# Designing a minibinder against a VOC family protein

Target sequence, a VOC family protein or one domain of it: MLSMKEVTGLADLVNDLPRFIDALSAFADKLQLDLSAYHADHISLRCHQNTTADRWREGLAQCATLLNETEINGRPICLFSLNTPLSVGPLSIDLVELPYPGEKRYPHEGWEHIELVLSGGEEGFYARALAQLADEALVAPGIKLKQSSPKGEHERLPNPTLAITDGTVTIKFHPHSLRDIVASERE

Starting binder, 94 residues: DEERSIEEIAEDLIAAVLARDEDRVESGLEQLAARGIPNPSSLELPPGGQIYALIIRRREEGGEPMLFVHLFVFDEDGDVVRRTAVRVPRPSSR

Backbone model:
Amino acid sequence: MLSMKEVTGLADLVNDLPRFIDALSAFADKLQLDLSAYHADHISLRCHQNTTADRWREGLAQCATLLNETEINGRPICLFSLNTPLSVGPLSIDLVELPYPGEKRYPHEGWEHIELVLSGGEEGFYARALAQLADEALVAPGIKLKQSSPKGEHERLPNPTLAITDGTVTIKFHPHSLRDIVASERE
Amino acid sequence: DEERSIEEIAEDLIAAVLARDEDRVESGLEQLAARGIPNPSSLELPPGGQIYALIIRRREEGGEPMLFVHLFVFDEDGDVVRRTAVRVPRPSSR
């Protein structure tokens, strides 16, 4: 089984990873978050063209197993289980999310965010997630916050999300892993 | 004598924080503490599509124990439309 760096079609992602790790480390320091204290559920990509998404999908199929594919707002979102976990700073991440491009354009094509599992379920989740941040981060003007409740919430396992970003990299919290969400939907 | 629901106390507390009414914030926190809820994590409120999240931090200020109560209000699109903070003396644990 191939690893990601052995797949020619993914060379741009392999070359982009050091940039993402550096930006993520700097942002985590600003938030005073110890990333090693969390379970990293997955890492996610942004691409600008369907043809790039197709190439990445074909490449990921050589080094991962397609765990799930859903459609949101007319675009596929693929979830791949990597044969070899990806080292992202102190984190070991074995799930890659590949959303096909929609109407919103992101400034960078490549790695864009990680998602961390914050246990305790959906009740009181947003306050629990905000409580992870240092006081300085709660009031910092350069740090943006966004809540969302993905469409899957209506099925069996609500999974609210808090996104925290400095504009370059995003850290997201949610109470349930994507593996658990996928498993609940098959029941 | 009337026993208020935790939801009613929480709604009043949120309104007090939005109004920056320190006395009402302190009273709301005391009422929650009396119910065994000294640090609410988040609160759901009636219609409007908004989410209200309270974060309570314990600090010392001039040697006195204080609570810093942060409130974030998210609209139905998920954006923060209000951030505010109020500080109050830490209520009795009794």

The site combines a helical stretch of the target (Y126, A127, L130, A131, D135, L138) with strand residues L145, K146, Q147 and L162. The binder meets it mainly with β-strands, presenting I51, A53, I55, F72 and F74 to a largely nonpolar surface, with polar contacts around it. Below, residues numbered 124 and above are the target's, and lower numbers are the binder's.

All structures and changes in binding are computed predictions, not experimental observations. Each variant is built on and compared with the baseline, the best design up to that point.

## 1. E61V, M66K and H70N

With E61V, M66K and H70N together, predicted affinity falls sharply. Strand positions 61 and 66 have no lasting target contact before or after. H70 rests against target L138, a contact the smaller N70 does not hold here. F74 also loses L145, and R83 its hydrogen bond to the I143 backbone. The interface appears to loosen, but no single edit can be blamed.

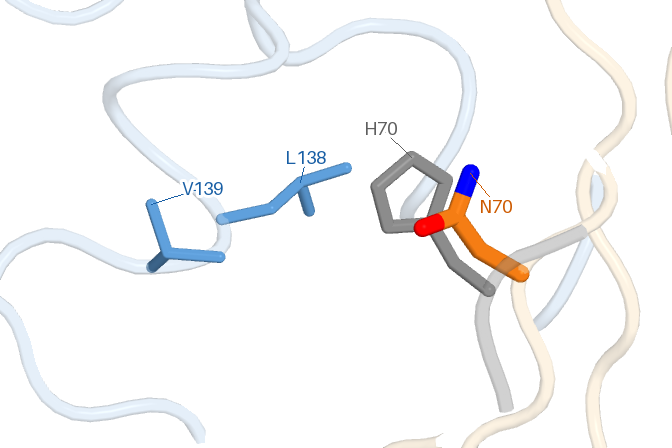
H70N near target L138 and V139, with the old side chain in gray, the new one in orange and target residues in blue. The close-ups each come from a single predicted structure, whose polar contacts are dashed; the text counts only contacts that most of the models share.

## 2. L29A

L29A scores above the baseline and is carried forward. Position 29 lies in the binder's second helix, where neither leucine nor alanine engages the target. Elsewhere, F68 and H70 come to rest against target D135. The smaller side chain may let the binder settle differently, though the contacts give no direct explanation.

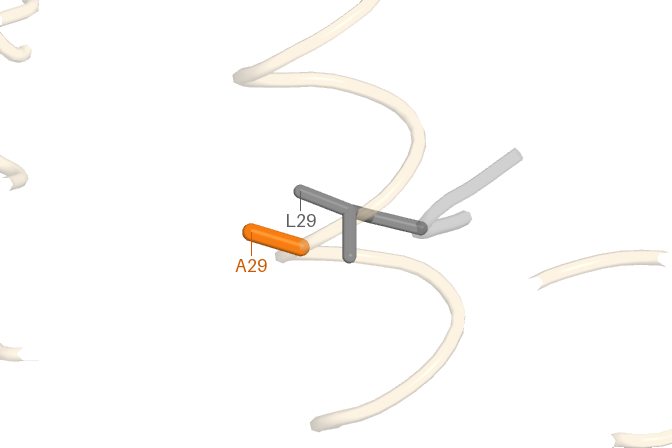
L29A, with no target residue close enough to be drawn.

## 3. S42P

S42P is predicted to bind much worse. S42, in the first strand, only grazes target residues G124 to A127. Proline makes firmer contact with Y126, but I55 loses A131 and F74 loses L130. Its ring restricts the backbone and removes an amide hydrogen, which may distort the strand and disturb packing farther away.

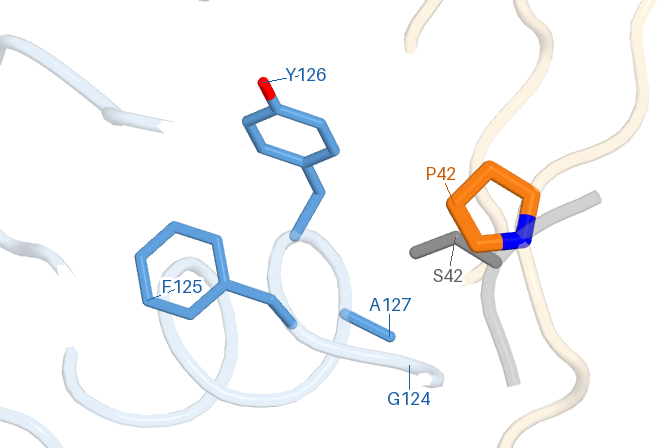
S42P beside target G124, F125, Y126 and A127.

## 4. F74L

The predicted effect of F74L is strongly negative. In the third strand, F74 lies against target L130, Q147 and L162, linking the helical and strand parts of the site. With leucine, the binder can no longer be placed reliably. Hydrophobicity alone seems insufficient here, and the reach and flat face of the ring probably matter.

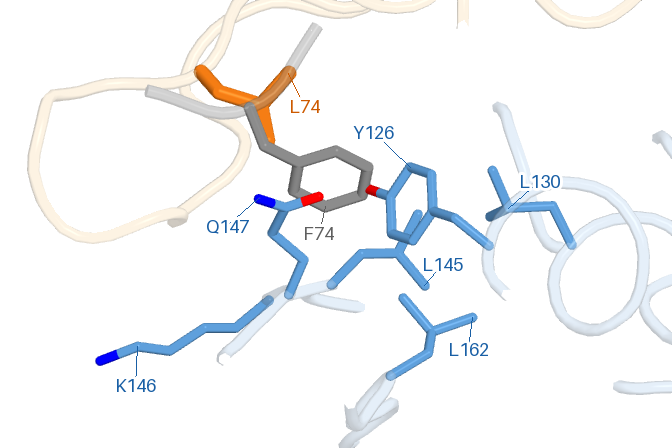
F74L among target Y126, L130, L145, K146, Q147 and L162.

## 5. A53D, I55V and F72V

The combination of A53D, I55V and F72V scores far below the baseline. D53 trades alanine's contact with target A127 for Y126 and L130, and hydrogen-bonds to Q147. V55 keeps L130 and A131, but V72 retains only L130, giving up L138 and L145. I51 also loses Y126. A charge in nonpolar surroundings and thinner packing at 72 are both plausible costs, and this variant cannot separate them.

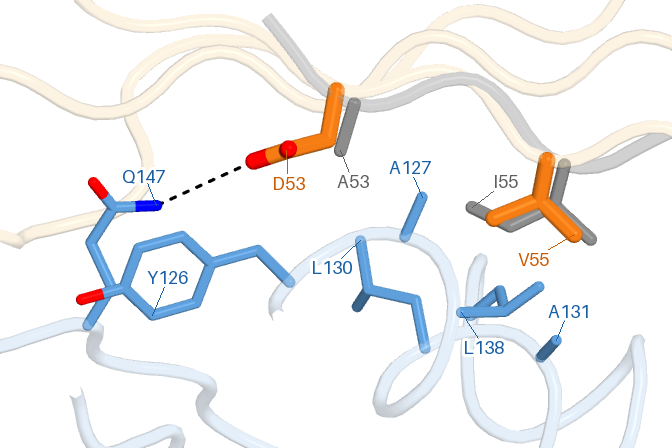
I55V and A53D facing target Y126, A127, L130, A131, L138 and Q147.

## 6. R83G

Predicted affinity drops steeply with R83G. From the fourth strand, R83 hydrogen-bonds to the backbone of target L138, A140 and I143, where a helix gives way to a loop. Arginine suits such a spot because it can donate to several carbonyls at once. Glycine loses all of this, while I55 slips off A131 and F74 off L130, suggesting that R83 steadies the wider interface.

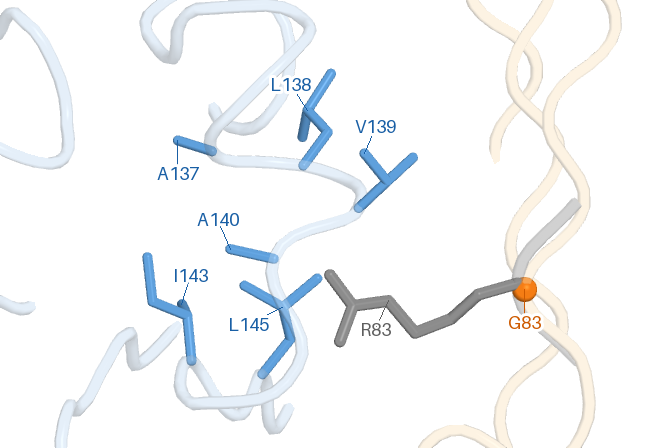
R83G opposite target A137, L138, V139, A140, I143 and L145.

## 7. F72Y

F72Y is predicted to bind worse. Tyrosine preserves the third-strand phenylalanine's contacts with target L130, L138 and L145 and adds a hydrogen bond to the L138 backbone. The D75 backbone also gains a bond to Q147. However, R83 loses its own bond to L138, so the new hydroxyl may simply displace a better partner.

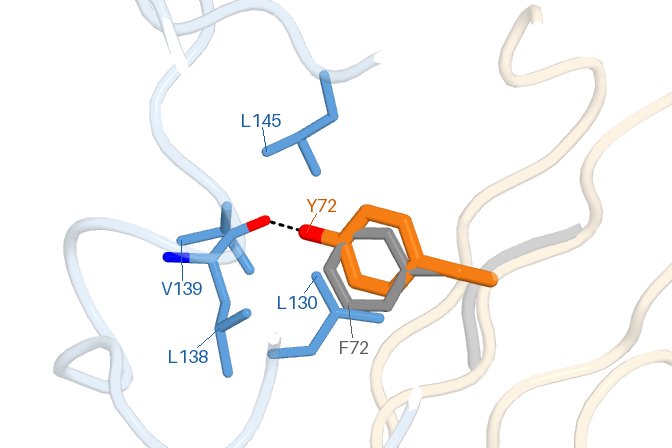
F72Y among target L130, L138, V139 and L145.

## 8. I51V

I51V scores about level with the baseline, so isoleucine stays. Both residues sit against target Y126 from the second strand. Both are β-branched and nonpolar, and isoleucine's extra methyl group appears to contribute little.

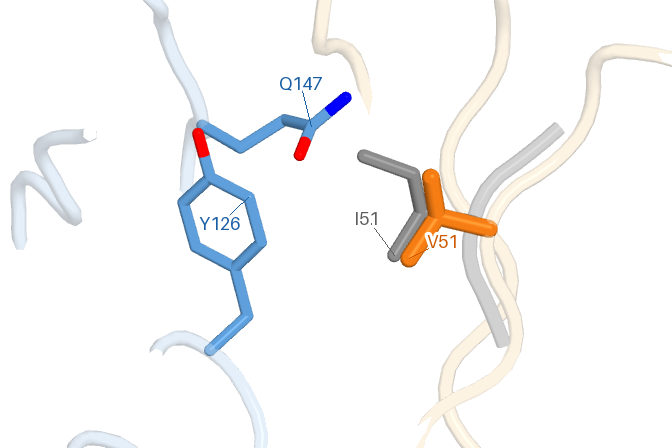
I51V next to target Y126 and Q147.

## 9. G78V

G78V has a large negative effect on predicted binding. G78 sits in a loop, where its backbone hydrogen-bonds to that of target Q147. With valine, the model finds no dependable arrangement of the complex. Glycine probably allows a turn geometry or a close approach that a branched side chain prevents.

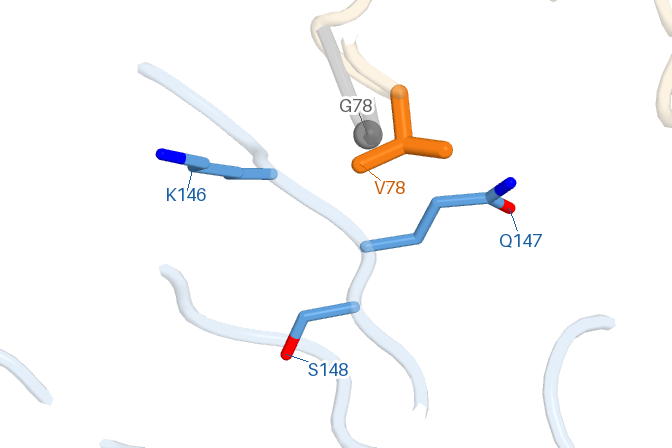
G78V alongside target K146, Q147 and S148.

## 10. L54Y, R59N and G78R

Combining L54Y, R59N and G78R lowers predicted affinity greatly. In the baseline, L54 merely brushes target A127, R59 forms a salt bridge with D135, and G78 pairs with the Q147 backbone. The variant's placement is too uncertain to read contacts from. Replacing glycine could be enough, given variant 9, but neutral N59 also cannot supply the salt bridge.

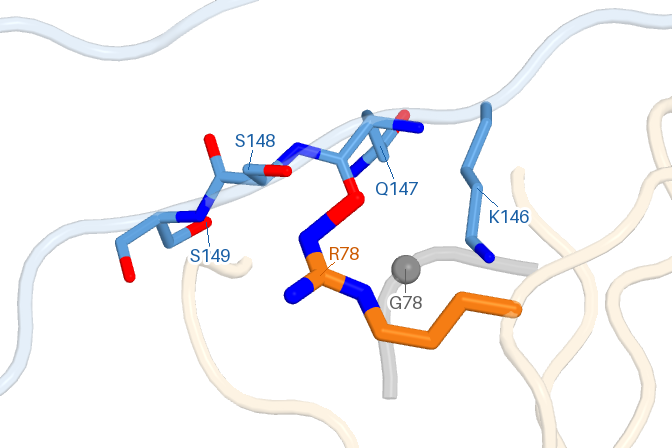
G78R alongside target K146, Q147, S148 and S149.

## 11. A53V

A53V is predicted to bind better and joins L29A in the baseline. From the second strand, alanine reaches only target A127, whereas valine also meets Y126 and L130. Valine favors strands and probably fills spare room against the helix. The aspartate in variant 5 reached Y126 and L130 too, but brought a charge and came with other edits.

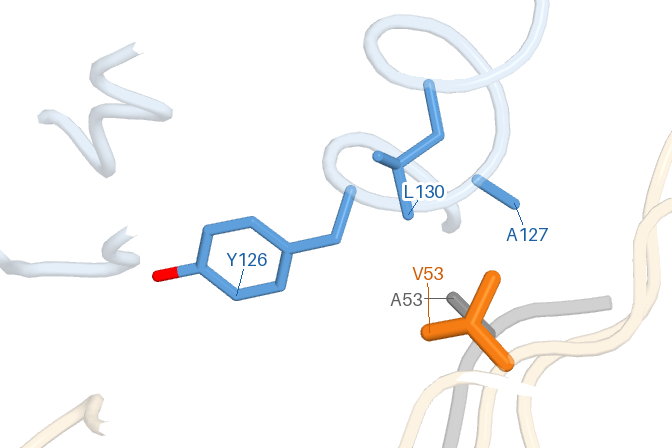
A53V against target Y126, A127 and L130.

## 12. V17F

V17F scores well below the baseline, by a large margin. Position 17, in the first helix, stays off the target with either residue. E44 gains a hydrogen bond to the target A127 backbone, while I55 loses contact with A127 and R59 no longer lies against D135. The bulky ring may disturb the binder's own packing, since these modest shifts hardly explain the result.

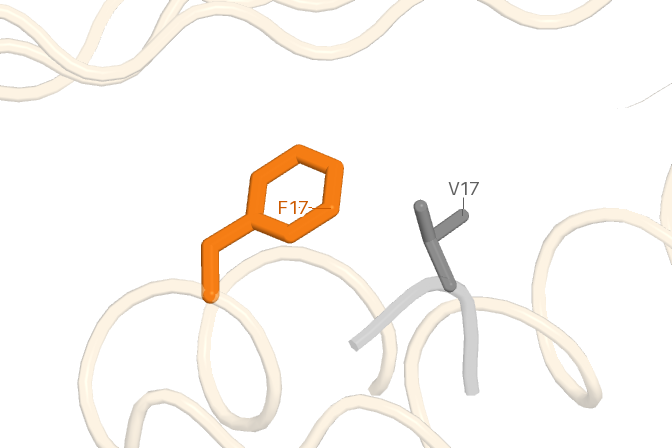
V17F, with the old binder laid onto the new pose and no target residue close enough to be drawn.

## 13. G28L, F72L and D79N

Predicted affinity falls with G28L, F72L and D79N. Helix position 28 remains away from the target. L72 keeps target L138 but loses L130 and L145, and in the loop N79 replaces the salt bridge to K146 with a hydrogen bond. V80 gains a backbone bond to L145, while F74 loses L162 and R83 its bond to A137. Reduced packing and the missing charge may both contribute.

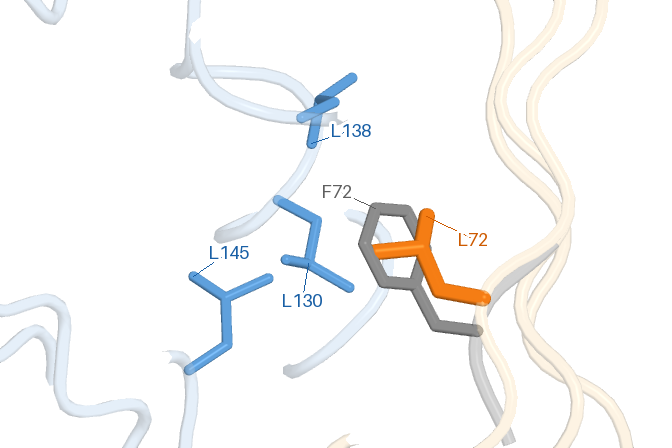
F72L facing target L130, L138 and L145.

## 14. F72H

The predicted effect of F72H is negative. Histidine keeps target L130 and L138, loses L145 and hydrogen-bonds to the L138 backbone. P40 picks up A131, but R83 loses its bonds to A137 and L138. As with tyrosine, a polar ring seems to compete with R83, and it is a poorer chemical match for the surrounding leucines.

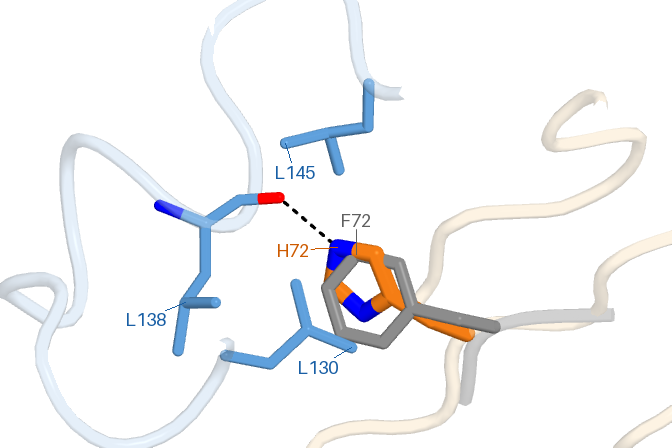
F72H facing target L130, L138 and L145.

## 15. L43W, I55S and G78N

A variant carrying L43W, I55S and G78N is predicted to bind far worse. Beforehand, L43 just skims target A127, I55 covers A127 and L130, and G78 bonds to Q147. Afterwards, no trustworthy complex emerges. Serine removes nonpolar bulk from the middle of the interface, tryptophan adds bulk at its edge, and the loop again loses its glycine. Any of these could be responsible.

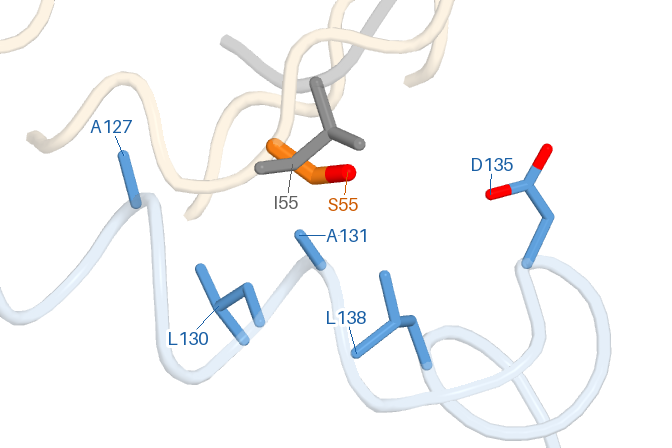
I55S near target A127, L130, A131, D135 and L138.

## 16. F72P

F72P sends predicted affinity sharply down. Where phenylalanine meets target L130, L138 and L145, proline makes only glancing contact with L130. I55 also loses A127, R59 its packing against D135, and R83 its bond to A137. Proline probably both vacates the leucine patch and disrupts the third strand.

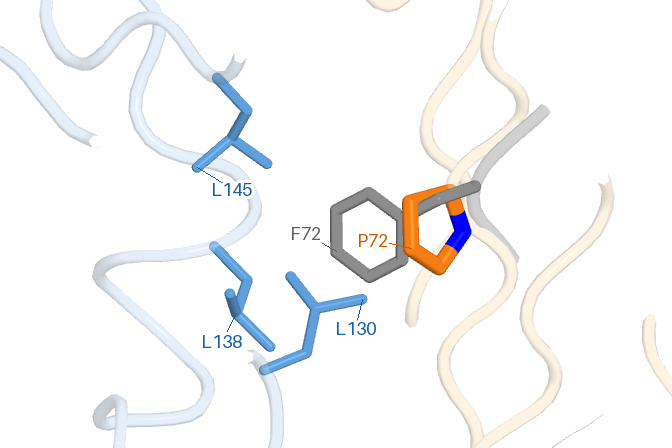
F72P opposite target L130, L138 and L145.

## 17. R57S

R57S scores far below the baseline. From the second strand, R57 hydrogen-bonds to the backbone of target A131 and L133 and forms a salt bridge with D135. Short, neutral serine does none of this. E44 gains a bond to the A127 backbone, but I55 loses A127, H70 its bond to D135, and R83 its bond to A137. Arginine's length and charge appear to anchor this end of the target helix.

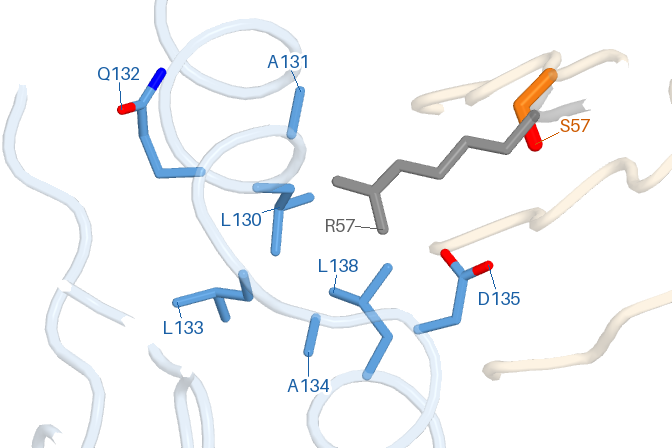
R57S near target L130, A131, Q132, L133, A134, D135 and L138.

## 18. P46R, H70N and E76R

Predicted affinity rises with P46R, H70N and E76R, and all three are kept. In the loops, R46 lightly brushes target Y126, which proline did not, and position 76 remains out of contact. N70 holds L138 but gives up histidine's hydrogen bond and packing with D135. E44 gains bonds to the F125 and A127 backbone and I51 gains Q147, while I55 loses A127.

Removing proline may free nearby E44 to approach the target, but no edit is tested alone. H70N was also part of variant 1, so its presence does not decide the outcome.

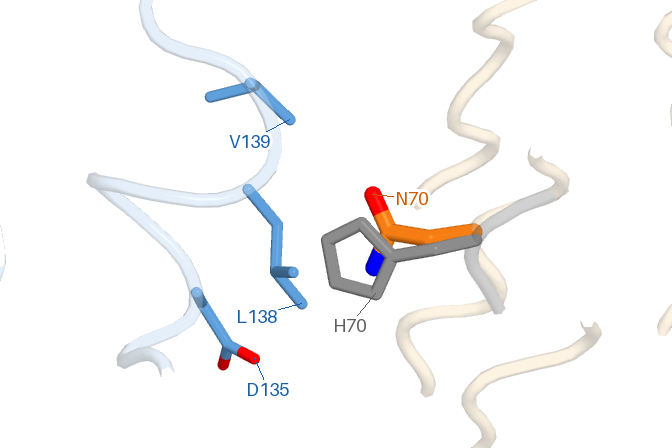
H70N beside target D135, L138 and V139.

## The best design and what the target favors

Variant 18 is the best overall, carrying L29A, P46R, A53V, H70N and E76R. It is predicted to bind far better than the starting binder, and its interface is modelled with confidence.

Final sequence: DEERSIEEIAEDLIAAVLARDEDRVESGAEQLAARGIPNPSSLELRPGGQIYVLIIRRREEGGEPMLFVNLFVFDRDGDVVRRTAVRVPRPSSR

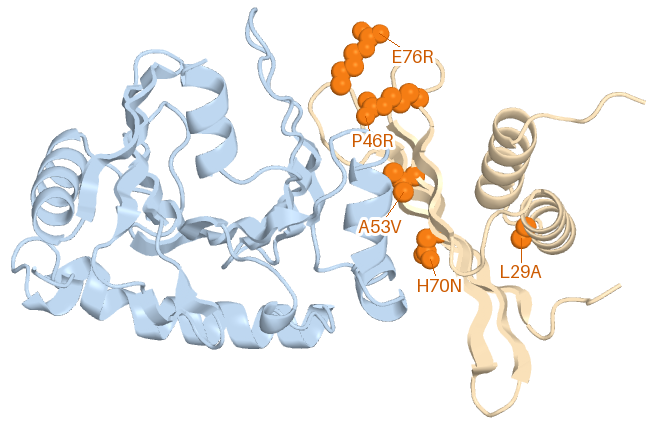
The final complex, with the target in pale blue, the binder in pale orange and side chains that differ from the start as orange spheres.

The predictions favor a nonpolar center. Binder positions 51, 53 and 55 present β-branched side chains to the target helix around Y126, A127 and L130, with valine preferred over alanine at 53 and interchangeable with isoleucine at 51. Phenylalanine is favored at 72, against L130, L138 and L145, and at 74, against L130, Q147 and L162.

Around this center, the predictions favor arginines at 57 and 83 to reach the target's backbone, and glycine at 78 for pairing with Q147. The best design also has salt bridges from R57 and R59 to D135 and from D79 to K146, plus hydrogen bonds from E44 to the backbone of F125, Y126 and A127. The separate value of E44, R59 and D79 is untested.

They disfavor proline at strand positions 42 and 72, smaller or more polar replacements for the phenylalanines, a side chain at 78, and new hydrogen bonds that displace R83. The binder's helices matter even without touching the target: the smaller residue is favored at both 29 (alanine over leucine) and 17 (valine over phenylalanine).